Designing a minibinder against Polarella glacialis peptidyl-tRNA hydrolase

The surface this binder covers on the peptidyl-tRNA hydrolase of Polarella glacialis runs from a helix, across a short loop and along the neighboring strand. It mixes aromatic and small nonpolar side chains with scattered charges. The binder has 63 residues in three helices.

Target sequence: MTAEGFGAEPAEVASTSGPLPTMEPTACHGTAADKESSASAPVRKDPLVMYVMIRKDLDWPMGALMNQACHASSAVTWEAREDTQAVDYFSEVEGQMTTMTMGAADEVELRKVAEKLFAAGFPARLWVEQPEGVASALATWPRRRSELQKFFKGIKRF

Starting binder: GVEEARRFFEQLFRNFPNAEKNPEESERRKKVSKAISKQLEKRGYTRAQLRAIFMDVARELSQ

The two are predicted to dock like this:
Amino acid sequence: MTAEGFGAEPAEVASTSGPLPTMEPTACHGTAADKESSASAPVRKDPLVMYVMIRKDLDWPMGALMNQACHASSAVTWEAREDTQAVDYFSEVEGQMTTMTMGAADEVELRKVAEKLFAAGFPARLWVEQPEGVASALATWPRRRSELQKFFKGIKRF
Amino acid sequence: GVEEARRFFEQLFRNFPNAEKNPEESERRKKVSKAISKQLEKRGYTRAQLRAIFMDVARELSQ
Repeated sequence: MTAEGFGAEPAEVASTSGPLPTMEPTACHGTAADKESSASAPVRKDPLVMYVMIRKDLDWPMGALMNQACHASSAVTWEAREDTQAVDYFSEVEGQMTTMTMGAADEVELRKVAEKLFAAGFPARLWVEQPEGVASALATWPRRRSELQKFFKGIKRF
Repeated sequence: GVEEARRFFEQLFRNFPNAEKNPEESERRKKVSKAISKQLEKRGYTRAQLRAIFMDVARELSQ
């Protein structure tokens, strides 16, 4: 059986407001066993980073473009909340949330970067504005800079 | 295991929210899904397992 069979059938079930995803990991009541305490790492030359990519071709006010980056990065914060590297990044056990903000020339480039990340096993959130269906921004899950930087080679900062 | 595959398929669906209504987006999602599945098959998942996880995630996210 090929992966081809995955694309059509599940999309028909696009009514999700009923089922409750169990969004909350078992809530720790705050700090009983803080896993951060065992990983007091010294200065790292290869820090955890988040890459954020925003389209440069949208003729939008600066605030609206900033909102797109916020949407993508906020989605990652919630969606990756059980990922160990993401937890280390967002809890600042490793640095102060180093962020690399890159400019995409257009939607095609933005989507190609997202697809290359996925194909290599790196989760990322593409923010798609509704109802227009416009992909406006991308944020990677936090990973080591050395692992992510190759996907942004030749792409300029925003 | 199963958590790994679920994570990839969750992101897949979120990155292609209009695949049912947009044929170009549907084709891009299929291409990426194939790439993810090839990676996961190398780790020992069967196609049947991946299909089941894919459909389960789709149902959970389709609200």

All structures and binding effects here are computed predictions, not laboratory measurements. Each round alters the incumbent, the best design so far, and is judged against it.

Round 1 makes Q11Y and V32S. Binder Gln11 hydrogen-bonds to target Glu79 and lies against Phe118 and Trp141, while binder Val32 rests on target Glu115 and Phe118. The modeled complex suggests that the pair greatly loosens binding. No reliable pose emerges; tyrosine may be too bulky, or serine too polar to cover Phe118.

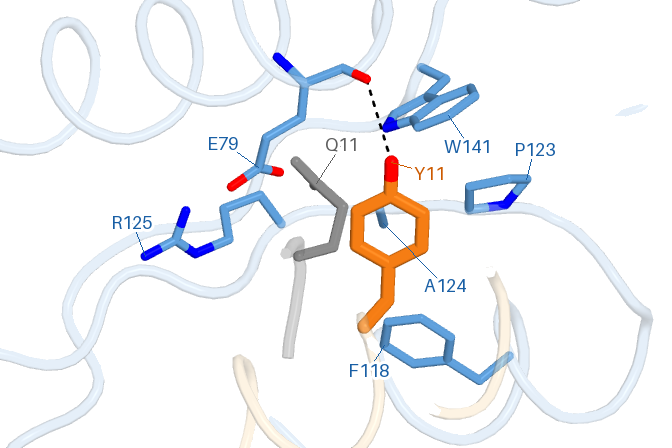
Q11Y near target Glu79, Phe118 and Trp141, with the old side chain gray, the new one orange and target residues blue. Dashes in these pictures mark polar contacts in a single prediction; a bond that most other predictions lack is treated as absent in the text.

Round 2 brings I36F and Q63H. Binder Ile36 touches target Phe118, and binder Gln63 has no lasting contact. With these engineered in, the target is predicted to find the binder a looser partner. The placement is uncertain, perhaps because a rigid ring fits poorly against Phe118.

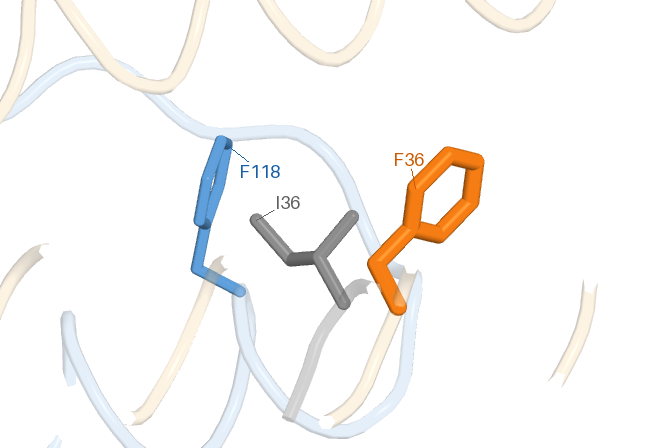
I36F beside target Phe118.

Round 3 pairs R14Y with K34I. Binder Arg14 forms a salt bridge with target Glu79 and lies against the like-charged Arg125; binder Lys34 holds nothing steadily. My read of the prediction is a probable loss in affinity. There is no trustworthy pose, but tyrosine cannot supply the salt bridge, which may contribute.

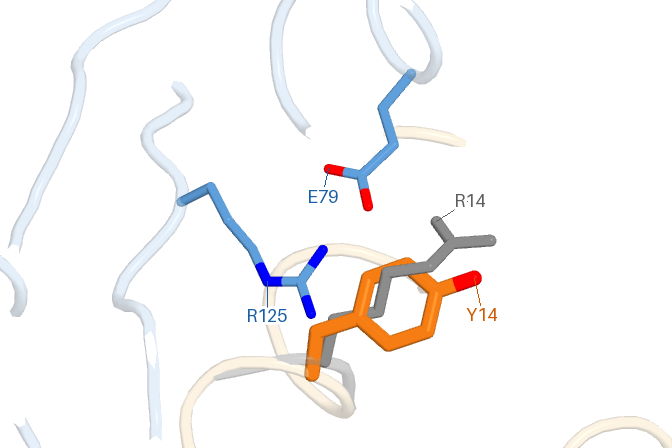
R14Y beside target Glu79 and Arg125.

Round 4 tries N18Q and F54W. Binder Asn18 hydrogen-bonds to target Gln130, and binder Phe54 meets Phe6 near the target's N-terminus. Per the model, the pair probably impairs recognition. Both side chains grow, but without a dependable pose I cannot blame either.

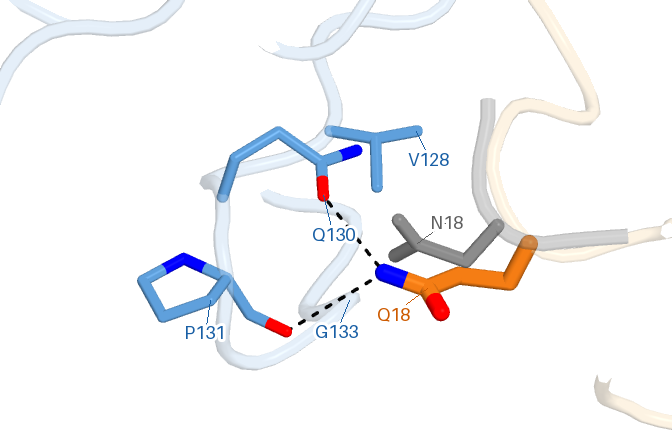
N18Q near target Val128, Gln130 and Pro131.

Round 5 makes F8M and Q39N. Binder Phe8 sits on target Gly121 and Pro123, and binder Gln39 hydrogen-bonds to the backbone of target Ala119. Under these changes, predicted binding is much better, and this becomes the incumbent. Met8 keeps the old contacts and adds target Phe118 and Phe122, while Asn39 retains the hydrogen bond and nestles against Ala119. As the pose shifts, binder Leu12 reaches target Phe118 and binder Arg28 pairs with target Glu107. Flexible methionine and a shorter amide may permit a closer fit, though the credit cannot be divided.

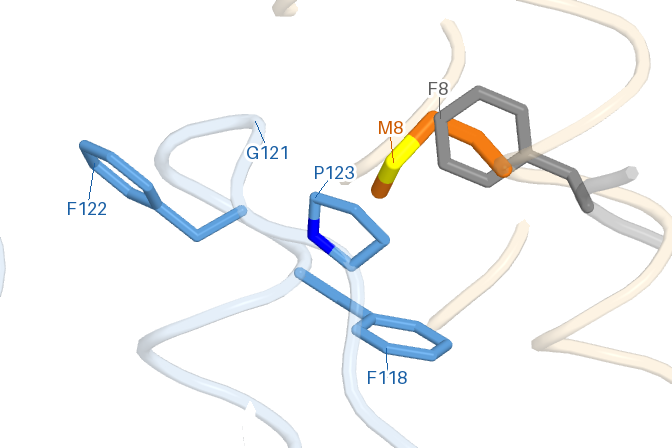
F8M among target Phe118, Gly121, Phe122 and Pro123.

Round 6 combines E20Y and N39D. Binder Glu20 now has no stable contact, while binder Asn39 holds target Ala119. The modeled complex suggests much looser binding, with no convincing pose. Aspartate lacks the amide's hydrogen-bond donor and would probably face a backbone carbonyl with a negative charge.

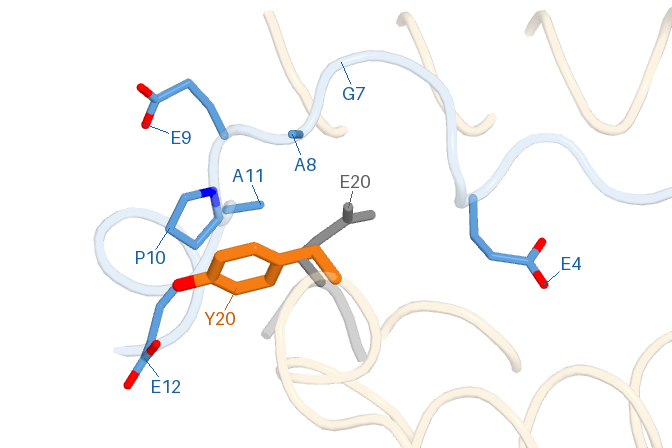
E20Y, laid onto the earlier pose, near target Glu9, Pro10 and Glu12.

Round 7 joins N15E to N39D. Binder Asn15 hydrogen-bonds to the backbone of target Ala124 and Leu126, and binder Asn39 to that of Ala119. The target is expected to find this a far looser partner. Again the pose is unresolved. Both changes put acids against backbone, although N39D alone might account for the loss.

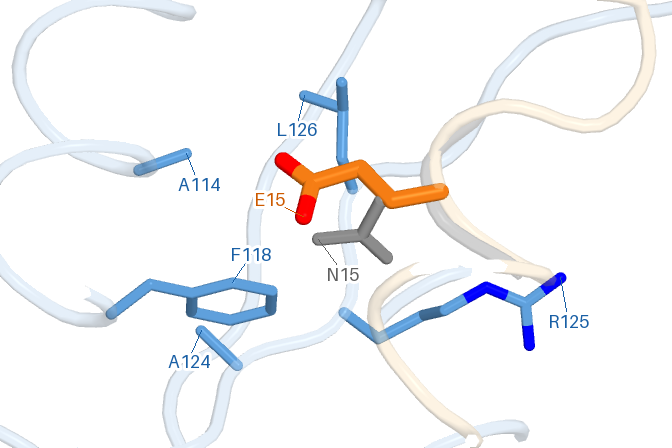
N15E, laid onto the earlier pose, near target Phe118, Ala124 and Leu126.

Round 8 makes R7Q alone. Binder Arg7 lies on target Trp141, forms a salt bridge with Asp83 and hydrogen-bonds to the Glu82 backbone. I read the prediction as a large loss in affinity. The model cannot place the binder securely; glutamine probably lacks the reach and charge that suit this aromatic, acidic corner.

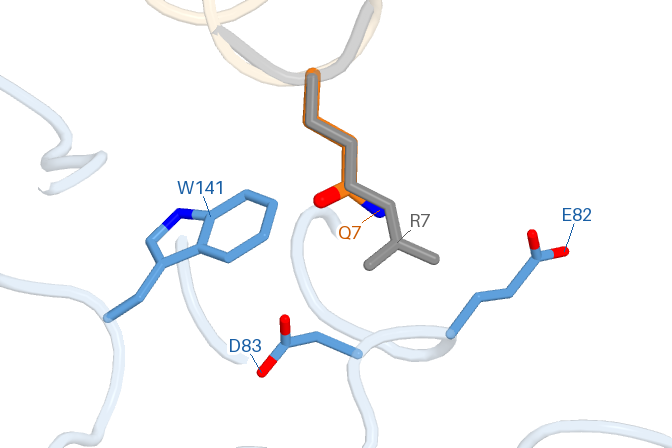
R7Q, laid onto the earlier pose, near target Glu82, Asp83 and Trp141.

Round 9 tries Q11F and K30V. Binder Gln11 now hydrogen-bonds to target Glu79, Trp141 and the Arg125 backbone while touching Phe118; binder Lys30 contacts target Glu4. Per the model, recognition is probably badly impaired, and no pose is reliable. As in round 1, an aromatic ring may crowd position 11, though each time another change accompanies it.

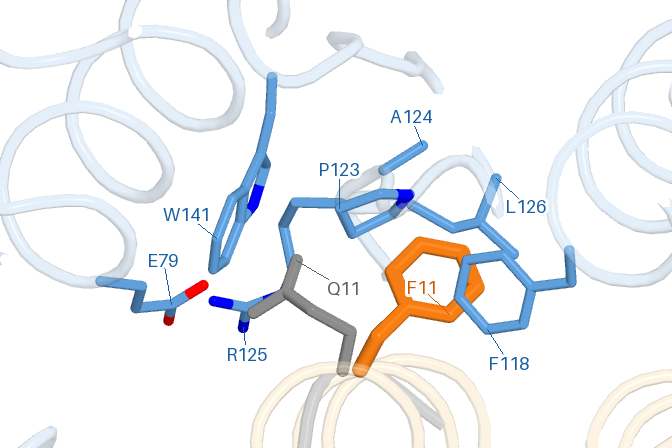
Q11F, laid onto the earlier pose, near target Glu79, Phe118 and Trp141.

Round 10 makes L61Q, at a binder position with no persistent target contact. Under this change, computed binding is worse. Gln61 makes none either, but the pose shifts: binder Met8 leaves target Phe122 and Pro123, and binder Gln11 loses target Glu79, despite new contacts elsewhere. The leucine may support the binder's own fold.

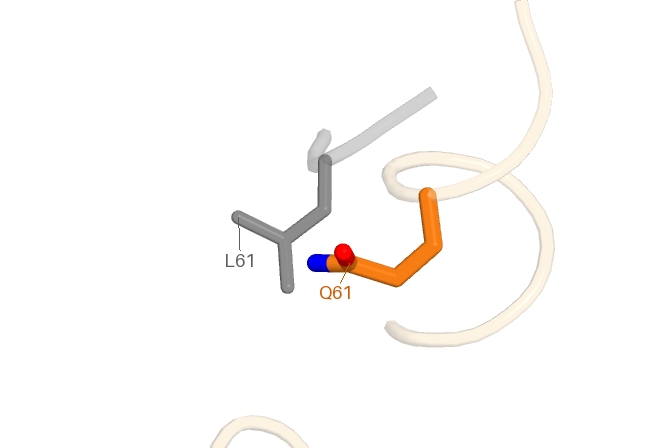
L61Q, with no target residue close enough to draw.

Round 11 takes E20Y by itself, replacing the binder loop glutamate that has no steady partner. The modeled complex suggests tighter binding, and this becomes the incumbent. Tyr20 gains no lasting contact, and binder Arg28 loses its salt bridge to target Glu107 as the pose shifts, so the contacts do not explain the gain. The result does point to N39D as the likely problem in round 6.

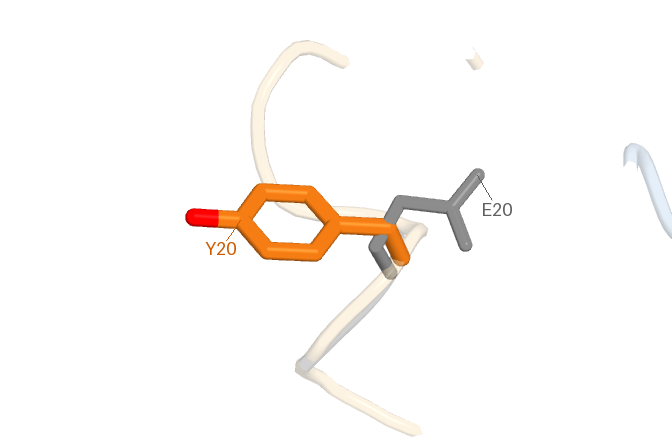
E20Y, with the old binder laid onto the new pose and no target residue close enough to draw.

Round 12 combines S33A and L61Q. Binder Ser33 hydrogen-bonds to the backbone of target Gly7, while binder Leu61 stays off the target. The target is predicted to find this a looser partner. Neither new residue holds a contact, and binder Lys30 and Arg51 release target Gly5 and Phe6, respectively. Since L61Q was unfavorable alone, the missing hydroxyl need not be responsible.

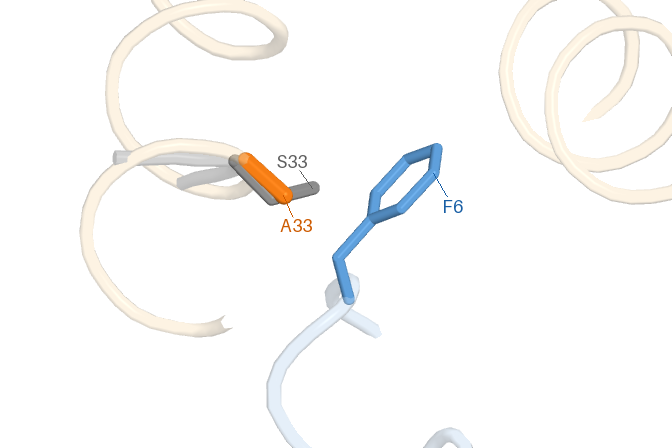
S33A near target Phe6, with the old binder laid onto the new pose.

Round 13 makes R14L, replacing the binder arginine that pairs with target Glu79 and touches Arg125. My read of the model is a large drop in affinity. Leu14 still touches both, but the salt bridge is gone, and binder Arg7 loses its own with target Asp83. The attraction to Glu79 apparently outweighs any repulsion from Arg125, consistent with round 3.

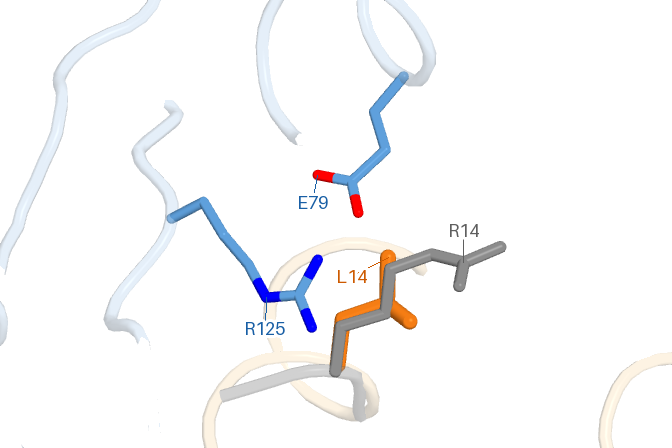
R14L beside target Glu79 and Arg125.

Round 14 brings K34N and R51L. Binder Lys34 now touches target Gly7, and binder Arg51 target Phe6. Per the model, the pair probably impairs recognition severely. The binder adopts a different pose, with Asn34 bonded to the backbone of target Gly63 and Leu51 against target Ile54, Met66, Thr101 and Phe158. The added leucine may favor a competing, poorer arrangement.

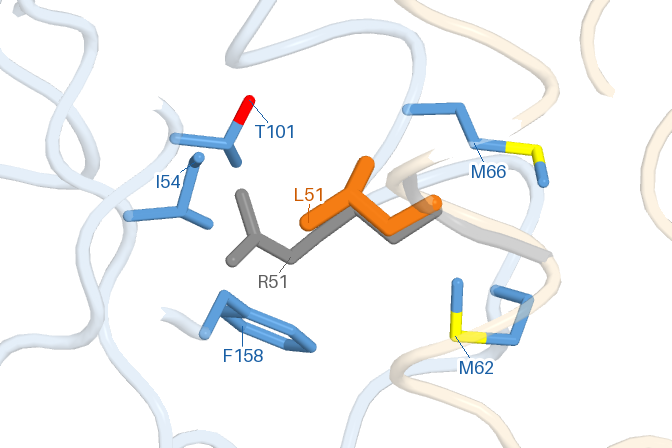
R51L near target Ile54, Met66 and Phe158, with the old binder laid onto the new pose.

Round 15 makes Q63Y, where the binder's terminal glutamine only grazes target Thr2. Under this change, predicted binding is worse. Tyr63 finds no stable partner, and binder Lys30 and Phe54 slip off target Gly5 and Phe6, respectively. The cost may be indirect, through the shifted pose.

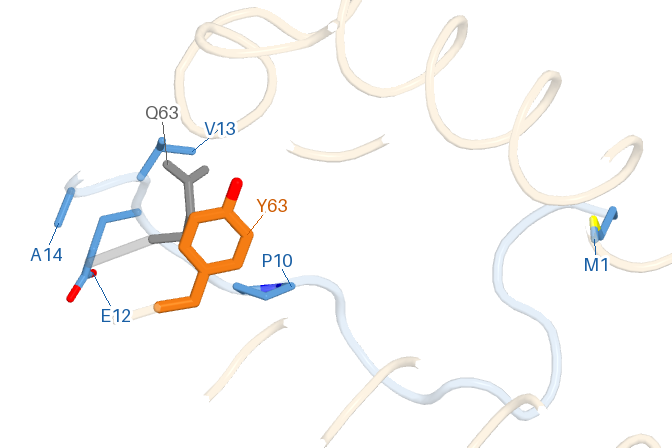
Q63Y near target Met1, Pro10 and Glu12.

Round 16 pairs Q11P with S33A. Binder Gln11 bonds to target Glu79, Trp141 and Arg125, and binder Ser33 to target Gly7. The modeled complex suggests greatly loosened binding. The pose is different, and neither new residue engages the target consistently. Proline probably distorts the binder's first helix, which carries much of the interface.

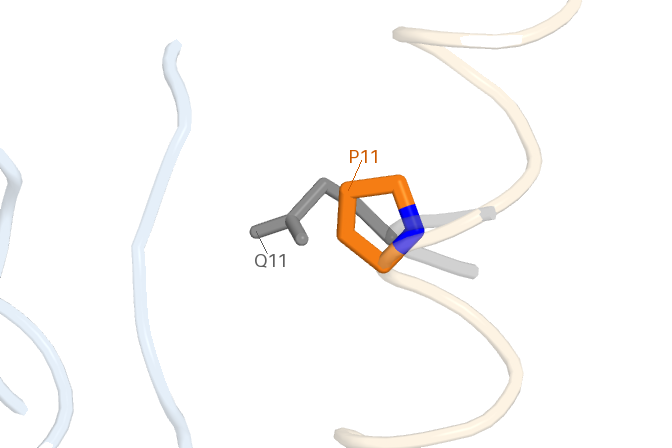
Q11P, with the old binder laid onto the new pose and no target residue close enough to draw.

Round 17 makes Q11L and N15A. Binder Gln11 has those same hydrogen bonds, and binder Asn15 bonds to the backbone of target Ala124 and Leu126. The target is predicted to find this a tighter partner, and it becomes the incumbent. Leu11 lies against target Phe118, Pro123, Ala124 and Arg125; Ala15 touches Phe118 and Leu126, and its backbone hydrogen-bonds to target Arg111. Binder Arg28 gains a salt bridge with target Glu115, while binder Arg7 and Glu25 lose theirs with Asp83 and Arg111. Together, compact nonpolar side chains seem to suit this patch better than the amides, without the bulk of aromatic rings.

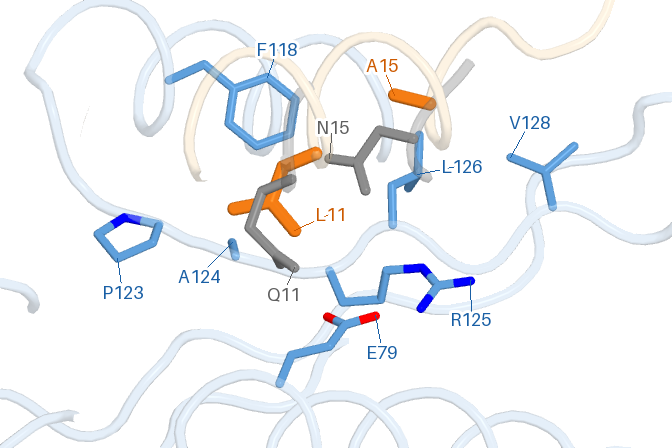
Q11L and N15A near target Phe118, Pro123, Ala124 and Leu126.

This design is the best overall, carrying F8M, Q11L, N15A, E20Y and Q39N. Its predicted binding is far better than the starting binder's, and its interface is modeled with confidence.

Final binder: GVEEARRMFELLFRAFPNAYKNPEESERRKKVSKAISKNLEKRGYTRAQLRAIFMDVARELSQ

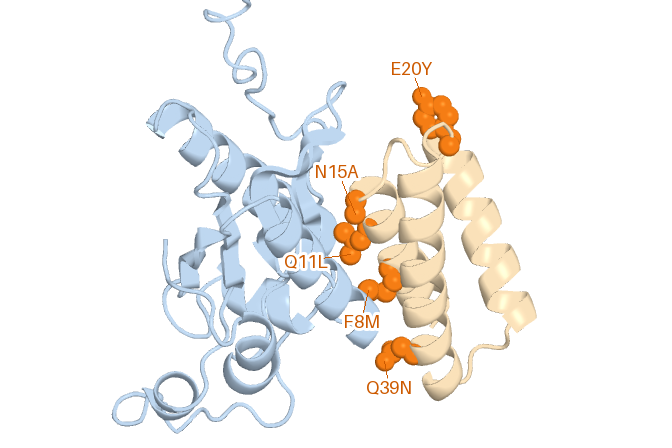
The final complex, with the target pale blue, the binder pale orange and side chains that differ from the start as orange spheres.

The predictions favor a nonpolar center built around target Phe118, covered by binder Met8, Leu11, Ala15, Val32 and Ile36. That means a flexible side chain at 8, a medium aliphatic one at 11 and a small one at 15, though these arrived in pairs. Around the center, they favor arginine at binder position 14 for target Glu79, and at 7 for Trp141 and Pro123, even without the Asp83 salt bridge. Binder Arg28 pairs with target Glu115, and binder Pro17 and Asn18 meet target Gln130. Tyr20 and Leu61 are favored without steady target contacts. The models argue against aspartate at binder position 39 and tyrosine at 63 and, less directly, against aromatics or proline at 11, an acid at 15, a ring at 36 and a polar residue at 32.